Target, a nitroreductase family deazaflavin-dependent oxidoreductase: MTLASRLLRTRWFVRAPIVLFRSGLGFLAGGRLLLLGHRGRSTGEARYVVLEVTDRPAPGSWVVVAGLGPRSQWYRNVVADPRVLVWVGRRRHVRSTARTLPPDDGARLLDEYASRYARGWAVLEPVLREWAEPLAAERGEADWRRVVPVVELTALGP

Starting design, a 94-residue minibinder with four helices: DDVREEIFQFLMFFKVLVDAVEENPDDDGKRRFKMAMRALKEQVKAALKEAKKNDDDEDVIKDLEAMEELFKKAINSDDYEEVFEDFKEFLERD

Here is the predicted structure of the unmutated complex.
Amino acid sequence: MTLASRLLRTRWFVRAPIVLFRSGLGFLAGGRLLLLGHRGRSTGEARYVVLEVTDRPAPGSWVVVAGLGPRSQWYRNVVADPRVLVWVGRRRHVRSTARTLPPDDGARLLDEYASRYARGWAVLEPVLREWAEPLAAERGEADWRRVVPVVELTALGP
Amino acid sequence: DDVREEIFQFLMFFKVLVDAVEENPDDDGKRRFKMAMRALKEQVKAALKEAKKNDDDEDVIKDLEAMEELFKKAINSDDYEEVFEDFKEFLERD
């Protein structure tokens, strides 16, 4: 298998969830996944990412995690411009605002996720720790969970 | 890089679908899972059709055919853990 073949397969295969949501079939994922529409901070172009809903603190609010850390493109984009669009369940194009939670709130929600979703945590924790532990050490944070970006998306309308 | 992030997002996406059906394995949950697998299979079929039309590399065509078979299995399986492991193994192989 050539490198080019793997890259082509990987991109088609991993982009399929975005197409599923954009074609109107996102409701098949229930409330456990959402499509986030965000804008490139340099280009202004619309960009999309499918994220796990790790918590729902209230109707019209969804919590998502930057699993690959603060350098991930979608996270940097929503920090630069918090006006986003959300597809979740049967809701589509929901105008929303993104807010990075304070470190203590973020860490608490990661703990709640770990208690609620053991299989999900088994996948997510090693990915988080790989970048978060060195970053926390660099910042003098004893708890690596405090450096993980945890973002609340809140619908602007009813 | 973008490819690594896209692979991570797909694994989390697929894991969540599997977890959702396992937590609520009623007729609606199973139907939604199978509908999602059919939708993904149609996307692979479209990619395969385009690859053949463009006379792409045989390895690309074989990879897309293997992906289509994985989704066909997922549509017909009630062993959701096995479905997840099959996809994970496929994406992690060289």

Binder helix 1 runs from the target's N-terminal helical region, across L33 and V49, to L68, V123 and V127. The target's charged R32, E52, R119 and E130 border this surface. The other binder helices mainly meet the target's N-terminal region, including R9, W12, F13, A16 and L28. All structures are modelled, and every effect on binding comes from a computed assessment of the interface rather than an experiment.

## Variant 1: F13V/L17I

F13V/L17I ranks worse than the starting design, which remains the current lead. Binder F13 lies against target P17 and L33; valine keeps L33 but trades P17 for L20 and V50. Binder position 17 moves from target A29 and L33 to L20 and L25, and the pose shifts. Both new side chains are β-branched, which may suit this helix poorly.

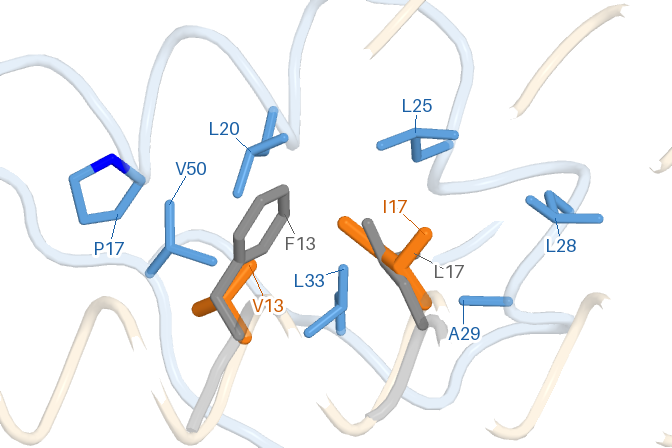
F13V/L17I, with old side chains in gray, new ones in orange and target residues, including P17, L20, L25 and L33, in blue. Throughout, dashed lines are the polar contacts of just the one model drawn; the text counts only contacts that most of the models share.

## Variant 2: F8I/F71Y

With F8I/F71Y, computed binding goes down. The binder's F8 ring spans target G67, L68 and V127, whereas isoleucine only grazes L68. Binder position 71 touches target F13 with either ring, so the lost reach at position 8 is the likelier cause.

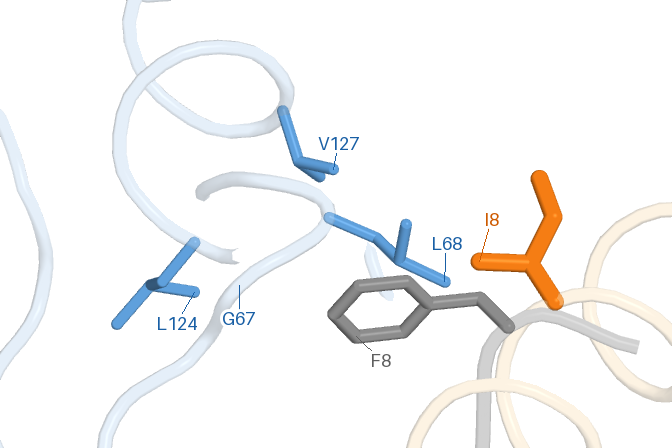
F8I beside target G67, L68, L124 and V127.

## Variant 3: F8M/R32I

F8M/R32I is predicted to be very harmful. It replaces both the binder ring against target G67, L68 and V127 and the arginine resting on target L28. The binder cannot be placed reliably, so there are no new contacts to interpret.

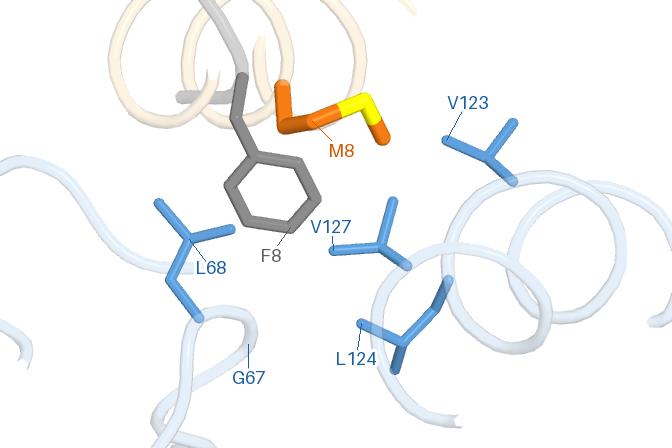
F8M with target G67, L68, V123 and V127.

## Variant 4: F13V/R32M

The pair F13V/R32M ranks worse. Binder V13 retains target P17 and L33 and adds V50, while binder M32 reaches target F27 as well as L28. However, the pose shifts and binder F8 leaves target L68, as in variant 1. The smaller valine may make the helix settle differently.

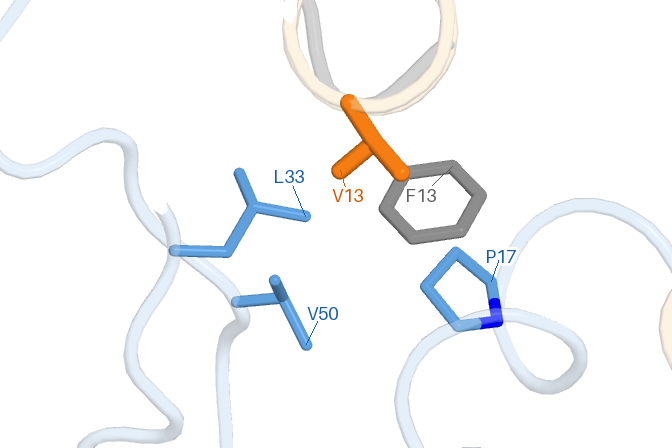
F13V among target P17, L33 and V50.

## Variant 5: E5M/F8N

Computed binding falls with E5M/F8N. Binder M5 keeps target L68 but loses S72, and binder N8 holds only target V127 in a shifted pose. A small polar amide is probably a poor substitute for a ring on this nonpolar patch.

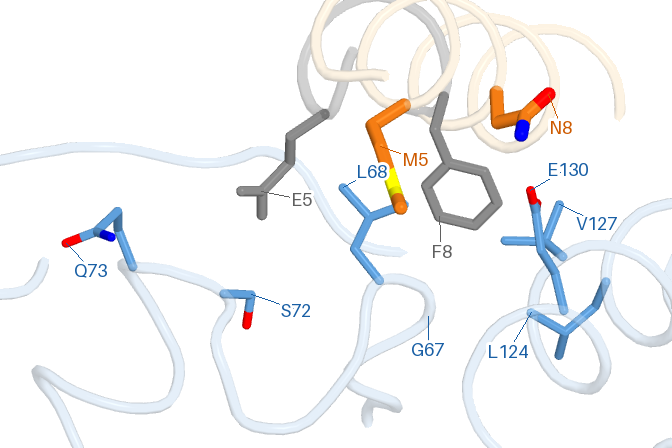
E5M/F8N near target G67, L68, S72 and V127.

## Variant 6: E23W/L91Q

E23W/L91Q ranks far worse. Binder position 23 exchanges a salt bridge to target R32 for contact with Y117. Binder Q91 still meets target F13, but brings a polar group to an aromatic surface. Either change could be costly, as could the loss of binder Q43's hydrogen bond to the target A16 backbone.

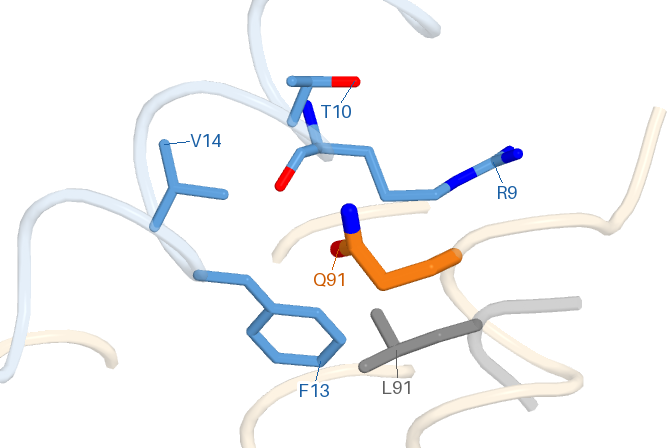
L91Q beside target R9, T10, F13 and V14.

## Variant 7: D1N/E6G

With D1N/E6G, computed binding goes up, and this variant becomes the current lead. Binder position 1 has no stable target contact before or after. Binder E6 rests on target V14, whereas glycine only brushes F13 and V14. Elsewhere, binder F8 gains target V123 and binder F10 gains target W12, though other contacts disappear. Removing the glutamate may let helix 1 seat more comfortably, but the contacts offer no clear explanation and neither edit is tested alone.

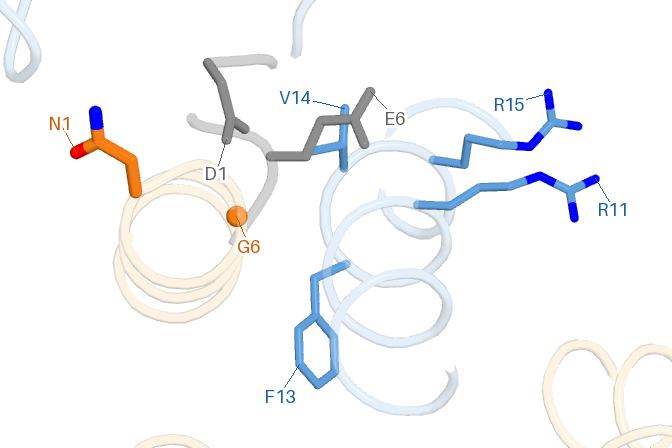
D1N/E6G with target R11, F13, V14 and R15.

## Variant 8: M12F/V16K

Added to the new lead, M12F/V16K is predicted to be strongly harmful. Binder F12 keeps target V123 and L124 and adds E52, while binder F8 loses target G67, V123 and L124. Binder K16 forms a salt bridge with target E52 but sits near the positive R32, which valine simply lay against. Crowding between the binder rings and charge repulsion are both plausible.

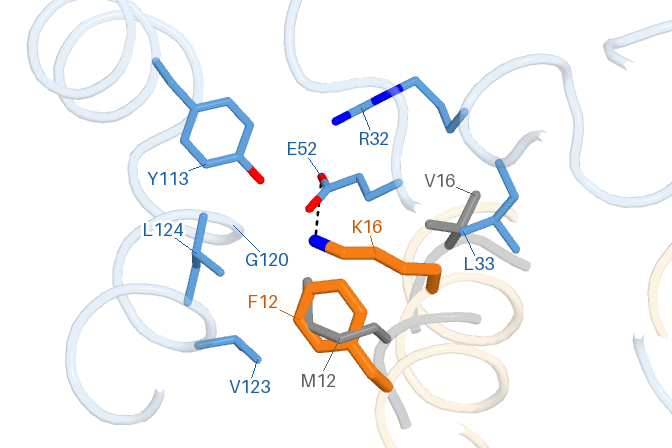
M12F/V16K facing target R32, E52, V123 and L124.

## Variant 9: I7Y/L64I

I7Y/L64I ranks worse than the current lead. Binder position 7 switches from target F13 to A4, and binder position 64 from target L8 to W12. The pose shifts, perhaps to accommodate tyrosine, and binder F8 and F10 lose target V123 and W12, respectively.

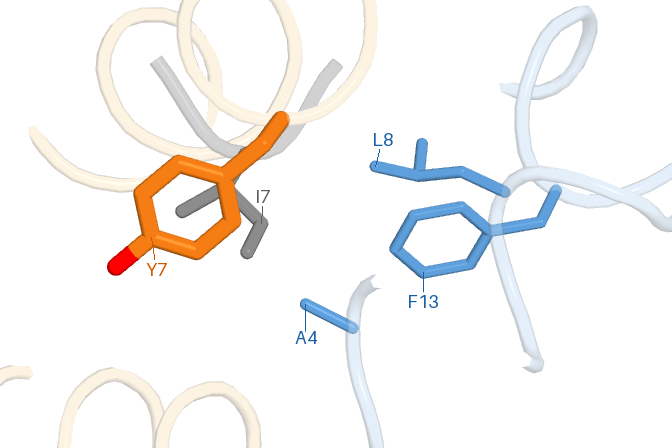
I7Y near target A4, L8 and F13.

## Variant 10: L17V/D63E

Computed binding drops sharply with L17V/D63E. Binder E63 preserves the salt bridge to target R9 and adds contact with S5 and L8. Binder V17, however, loses leucine's contact with target A29 and scarcely reaches L33. The shortened side chain is the more obvious suspect.

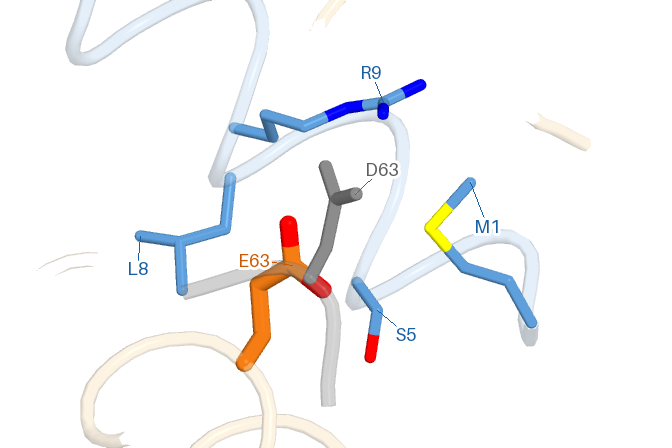
D63E beside target M1, S5, L8 and R9.

## Variant 11: K15E/V16R

K15E/V16R is predicted to be harmful. Binder K15 has a salt bridge to target E52 and a hydrogen bond to Y113. Glutamate loses both and faces the like charge of target E52, although it hydrogen-bonds to the G120 backbone. Binder R16 takes over the salt bridge but brings positive charge near target R32. The two repulsions may outweigh the new bonds.

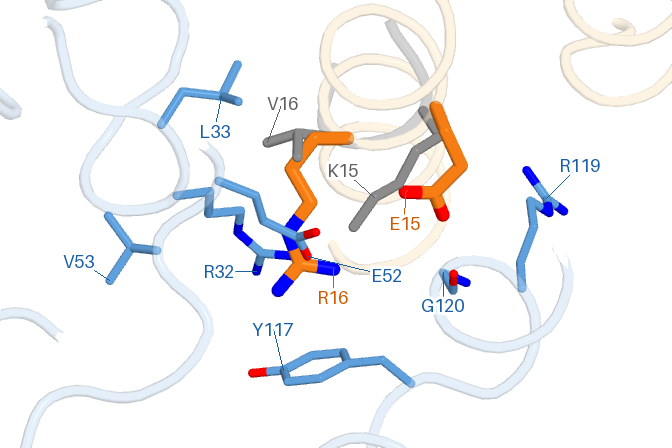
K15E/V16R among target R32, E52, R119 and G120.

## Variant 12: A36P/L91R

The combination A36P/L91R ranks far worse. Binder P36 meets target L28 more fully than alanine does, but proline tends to disrupt a helix. Binder R91 gives up leucine's contact with target F13 and only skims R9. Helix strain, lost hydrophobic contact or both could be responsible.

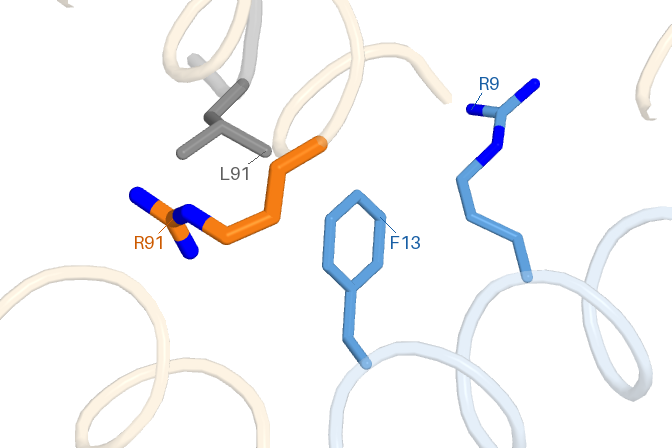
L91R with target R9 and F13.

## Variant 13: F8K/F71N

With F8K/F71N, computed binding goes down steeply. Binder K8 gains a salt bridge to target E130 and keeps V127, but loses G67, L68, V123 and L124. Binder position 71 leaves target W12 and finds no lasting partner. The new charge pair apparently cannot make up for removing both rings.

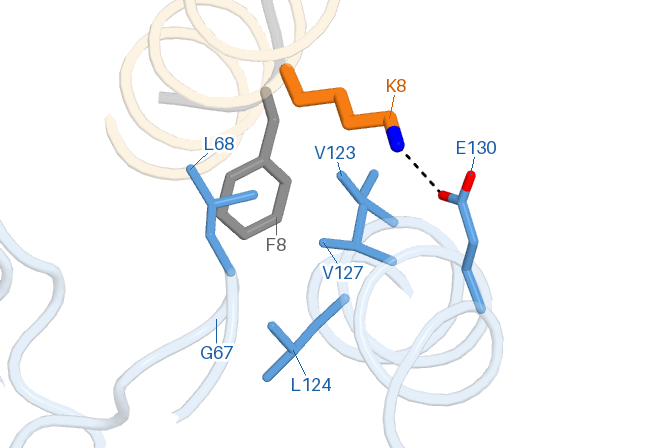
F8K near target G67, L68, V127 and E130.

## Variant 14: Q9H/K15F

Q9H/K15F ranks better and joins D1N/E6G in the current lead. Binder Q9 only grazes target V14 and L68, whereas histidine settles against V49. Binder F15 gives up lysine's bonds to target E52 and Y113, keeps R119 and G120, and adds V123. It also removes a positive charge near target R32. Better packing and less repulsion may more than repay the lost bonds, though the credit cannot be divided between the edits.

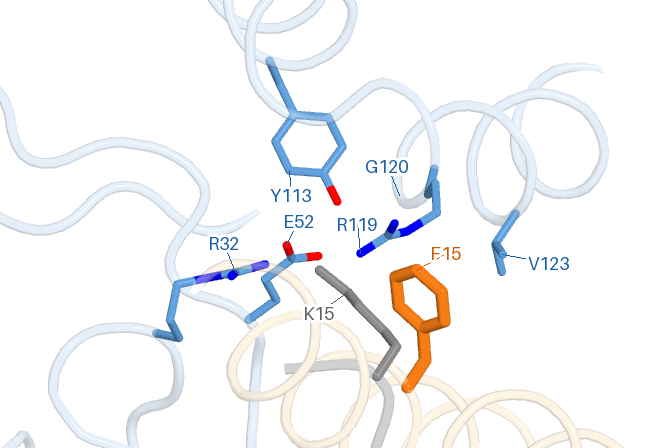
K15F among target R32, E52, R119, G120 and V123.

## Variant 15: F13T/Q43M

Against this lead, F13T/Q43M is predicted to be very harmful. Binder F13 covers target P17, L20, L33 and V50, of which threonine keeps only P17. Binder M43 retains glutamine's neighbors and adds target R15, but cannot make the hydrogen bond to the A16 backbone. The pose shifts, and both losses may contribute.

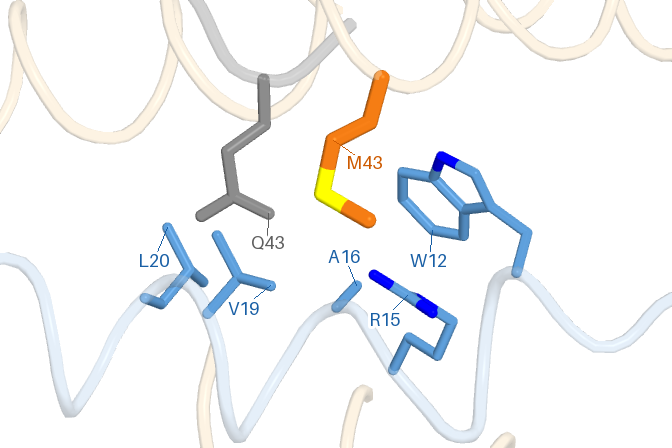
Q43M beside target W12, R15, A16 and V19.

## Variant 16: F8L/L17A

F8L/L17A sends computed binding far down. Both edits shrink hydrophobic binder side chains: F8 contacts target G67, L68 and V127, and L17 contacts target A29 and L33. No dependable model of the complex emerges, so lost packing is only an inference.

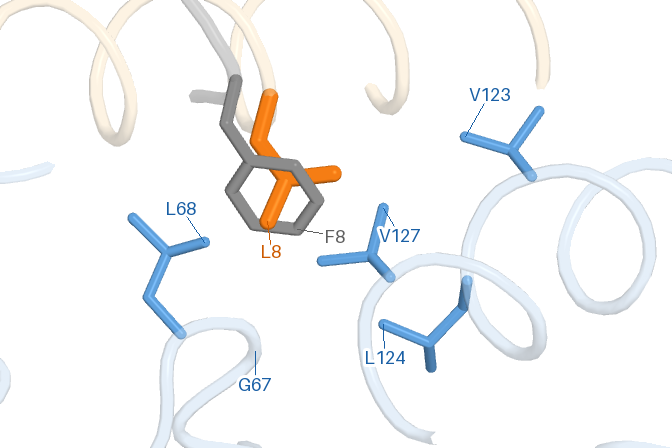
F8L with target G67, L68, V123 and V127.

## Variant 17: M67L/F71L

M67L/F71L ranks far worse than the current lead. Binder position 67 keeps target W12 but loses F13, and binder position 71 no longer holds target W12. Leucine preserves hydrophobicity at both positions, which suggests that reach and shape also matter.

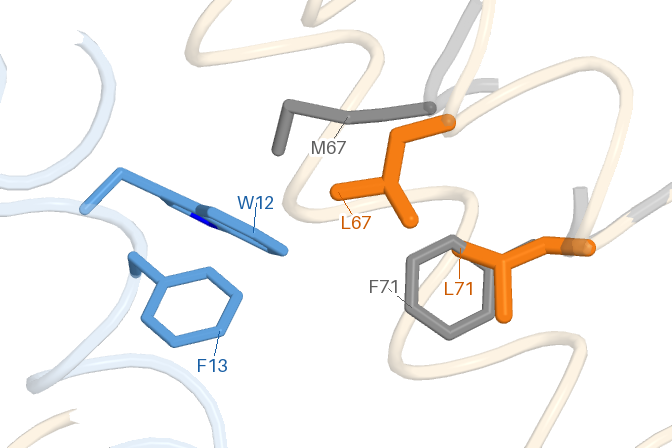
M67L/F71L opposite target W12 and F13.

## Variant 18: F10L/Q43R

Computed binding goes down with F10L/Q43R. Binder L10 keeps the contacts that phenylalanine makes with target F13 and P17. Binder R43 retains only target V19, losing W12, A16 and the backbone hydrogen bond. This points toward position 43, although the smaller side chain at position 10 may also count.

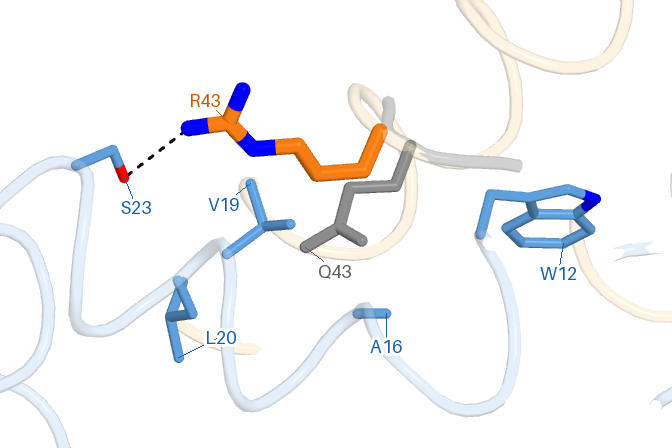
Q43R near target W12, A16 and V19.

## The final design

The best design overall is variant 14, which carries D1N/E6G/Q9H/K15F. It ranks far better than the starting design, and its interface is predicted with confidence.

Final sequence: NDVREGIFHFLMFFFVLVDAVEENPDDDGKRRFKMAMRALKEQVKAALKEAKKNDDDEDVIKDLEAMEELFKKAINSDDYEEVFEDFKEFLERD

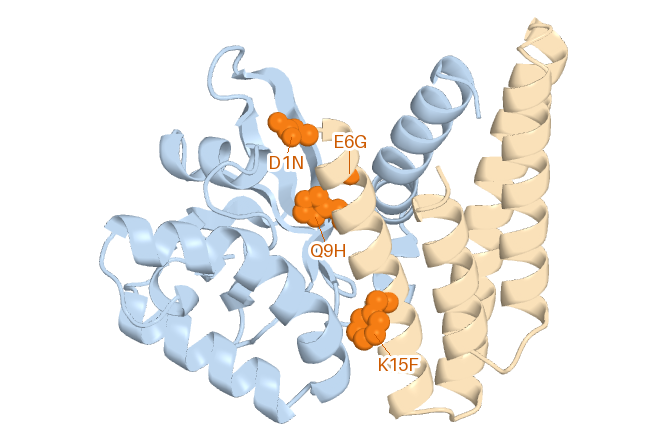
The final complex, with the target in pale blue, the binder in pale orange and the side chains changed from the start as orange spheres.

## What the predictions favor

Because every variant pairs two edits, preferences at single positions are inferences. Along binder helix 1, the predictions favor large hydrophobic side chains. Binder F8 links the target's G67–L68 loop to V127, binder F13 covers target P17, L20, L33 and V50, and binder L17 reaches target A29 and L33. Every variant replacing one of these three ranks lower, even when the substitute is hydrophobic.

Near target R32 and E52, the favored binder residues are uncharged: phenylalanine at 15, introduced together with histidine at 9, and valine at 16. Glycine at binder position 6 is favored in combination with asparagine at 1. Charges pair up around the hydrophobic surface, with binder R4 meeting target E130, binder D19 meeting target R32 and R119, binder E22 meeting target R119, and binder D63 meeting target R9.

The target's W12 and F13 appear to want nonpolar partners with enough reach, supplied by binder M67, F71 and L91, with F10 contributing from helix 1. Binder position 43 favors glutamine, which both lies against the target helix and hydrogen-bonds to its A16 backbone.

On the binder, the predictions argue against smaller or β-branched residues at 8, 13 and 17, positive charge at 16, polar replacements at 71 and 91, and probably proline within helix 2. They also discourage giving up a broad hydrophobic contact to gain a salt bridge.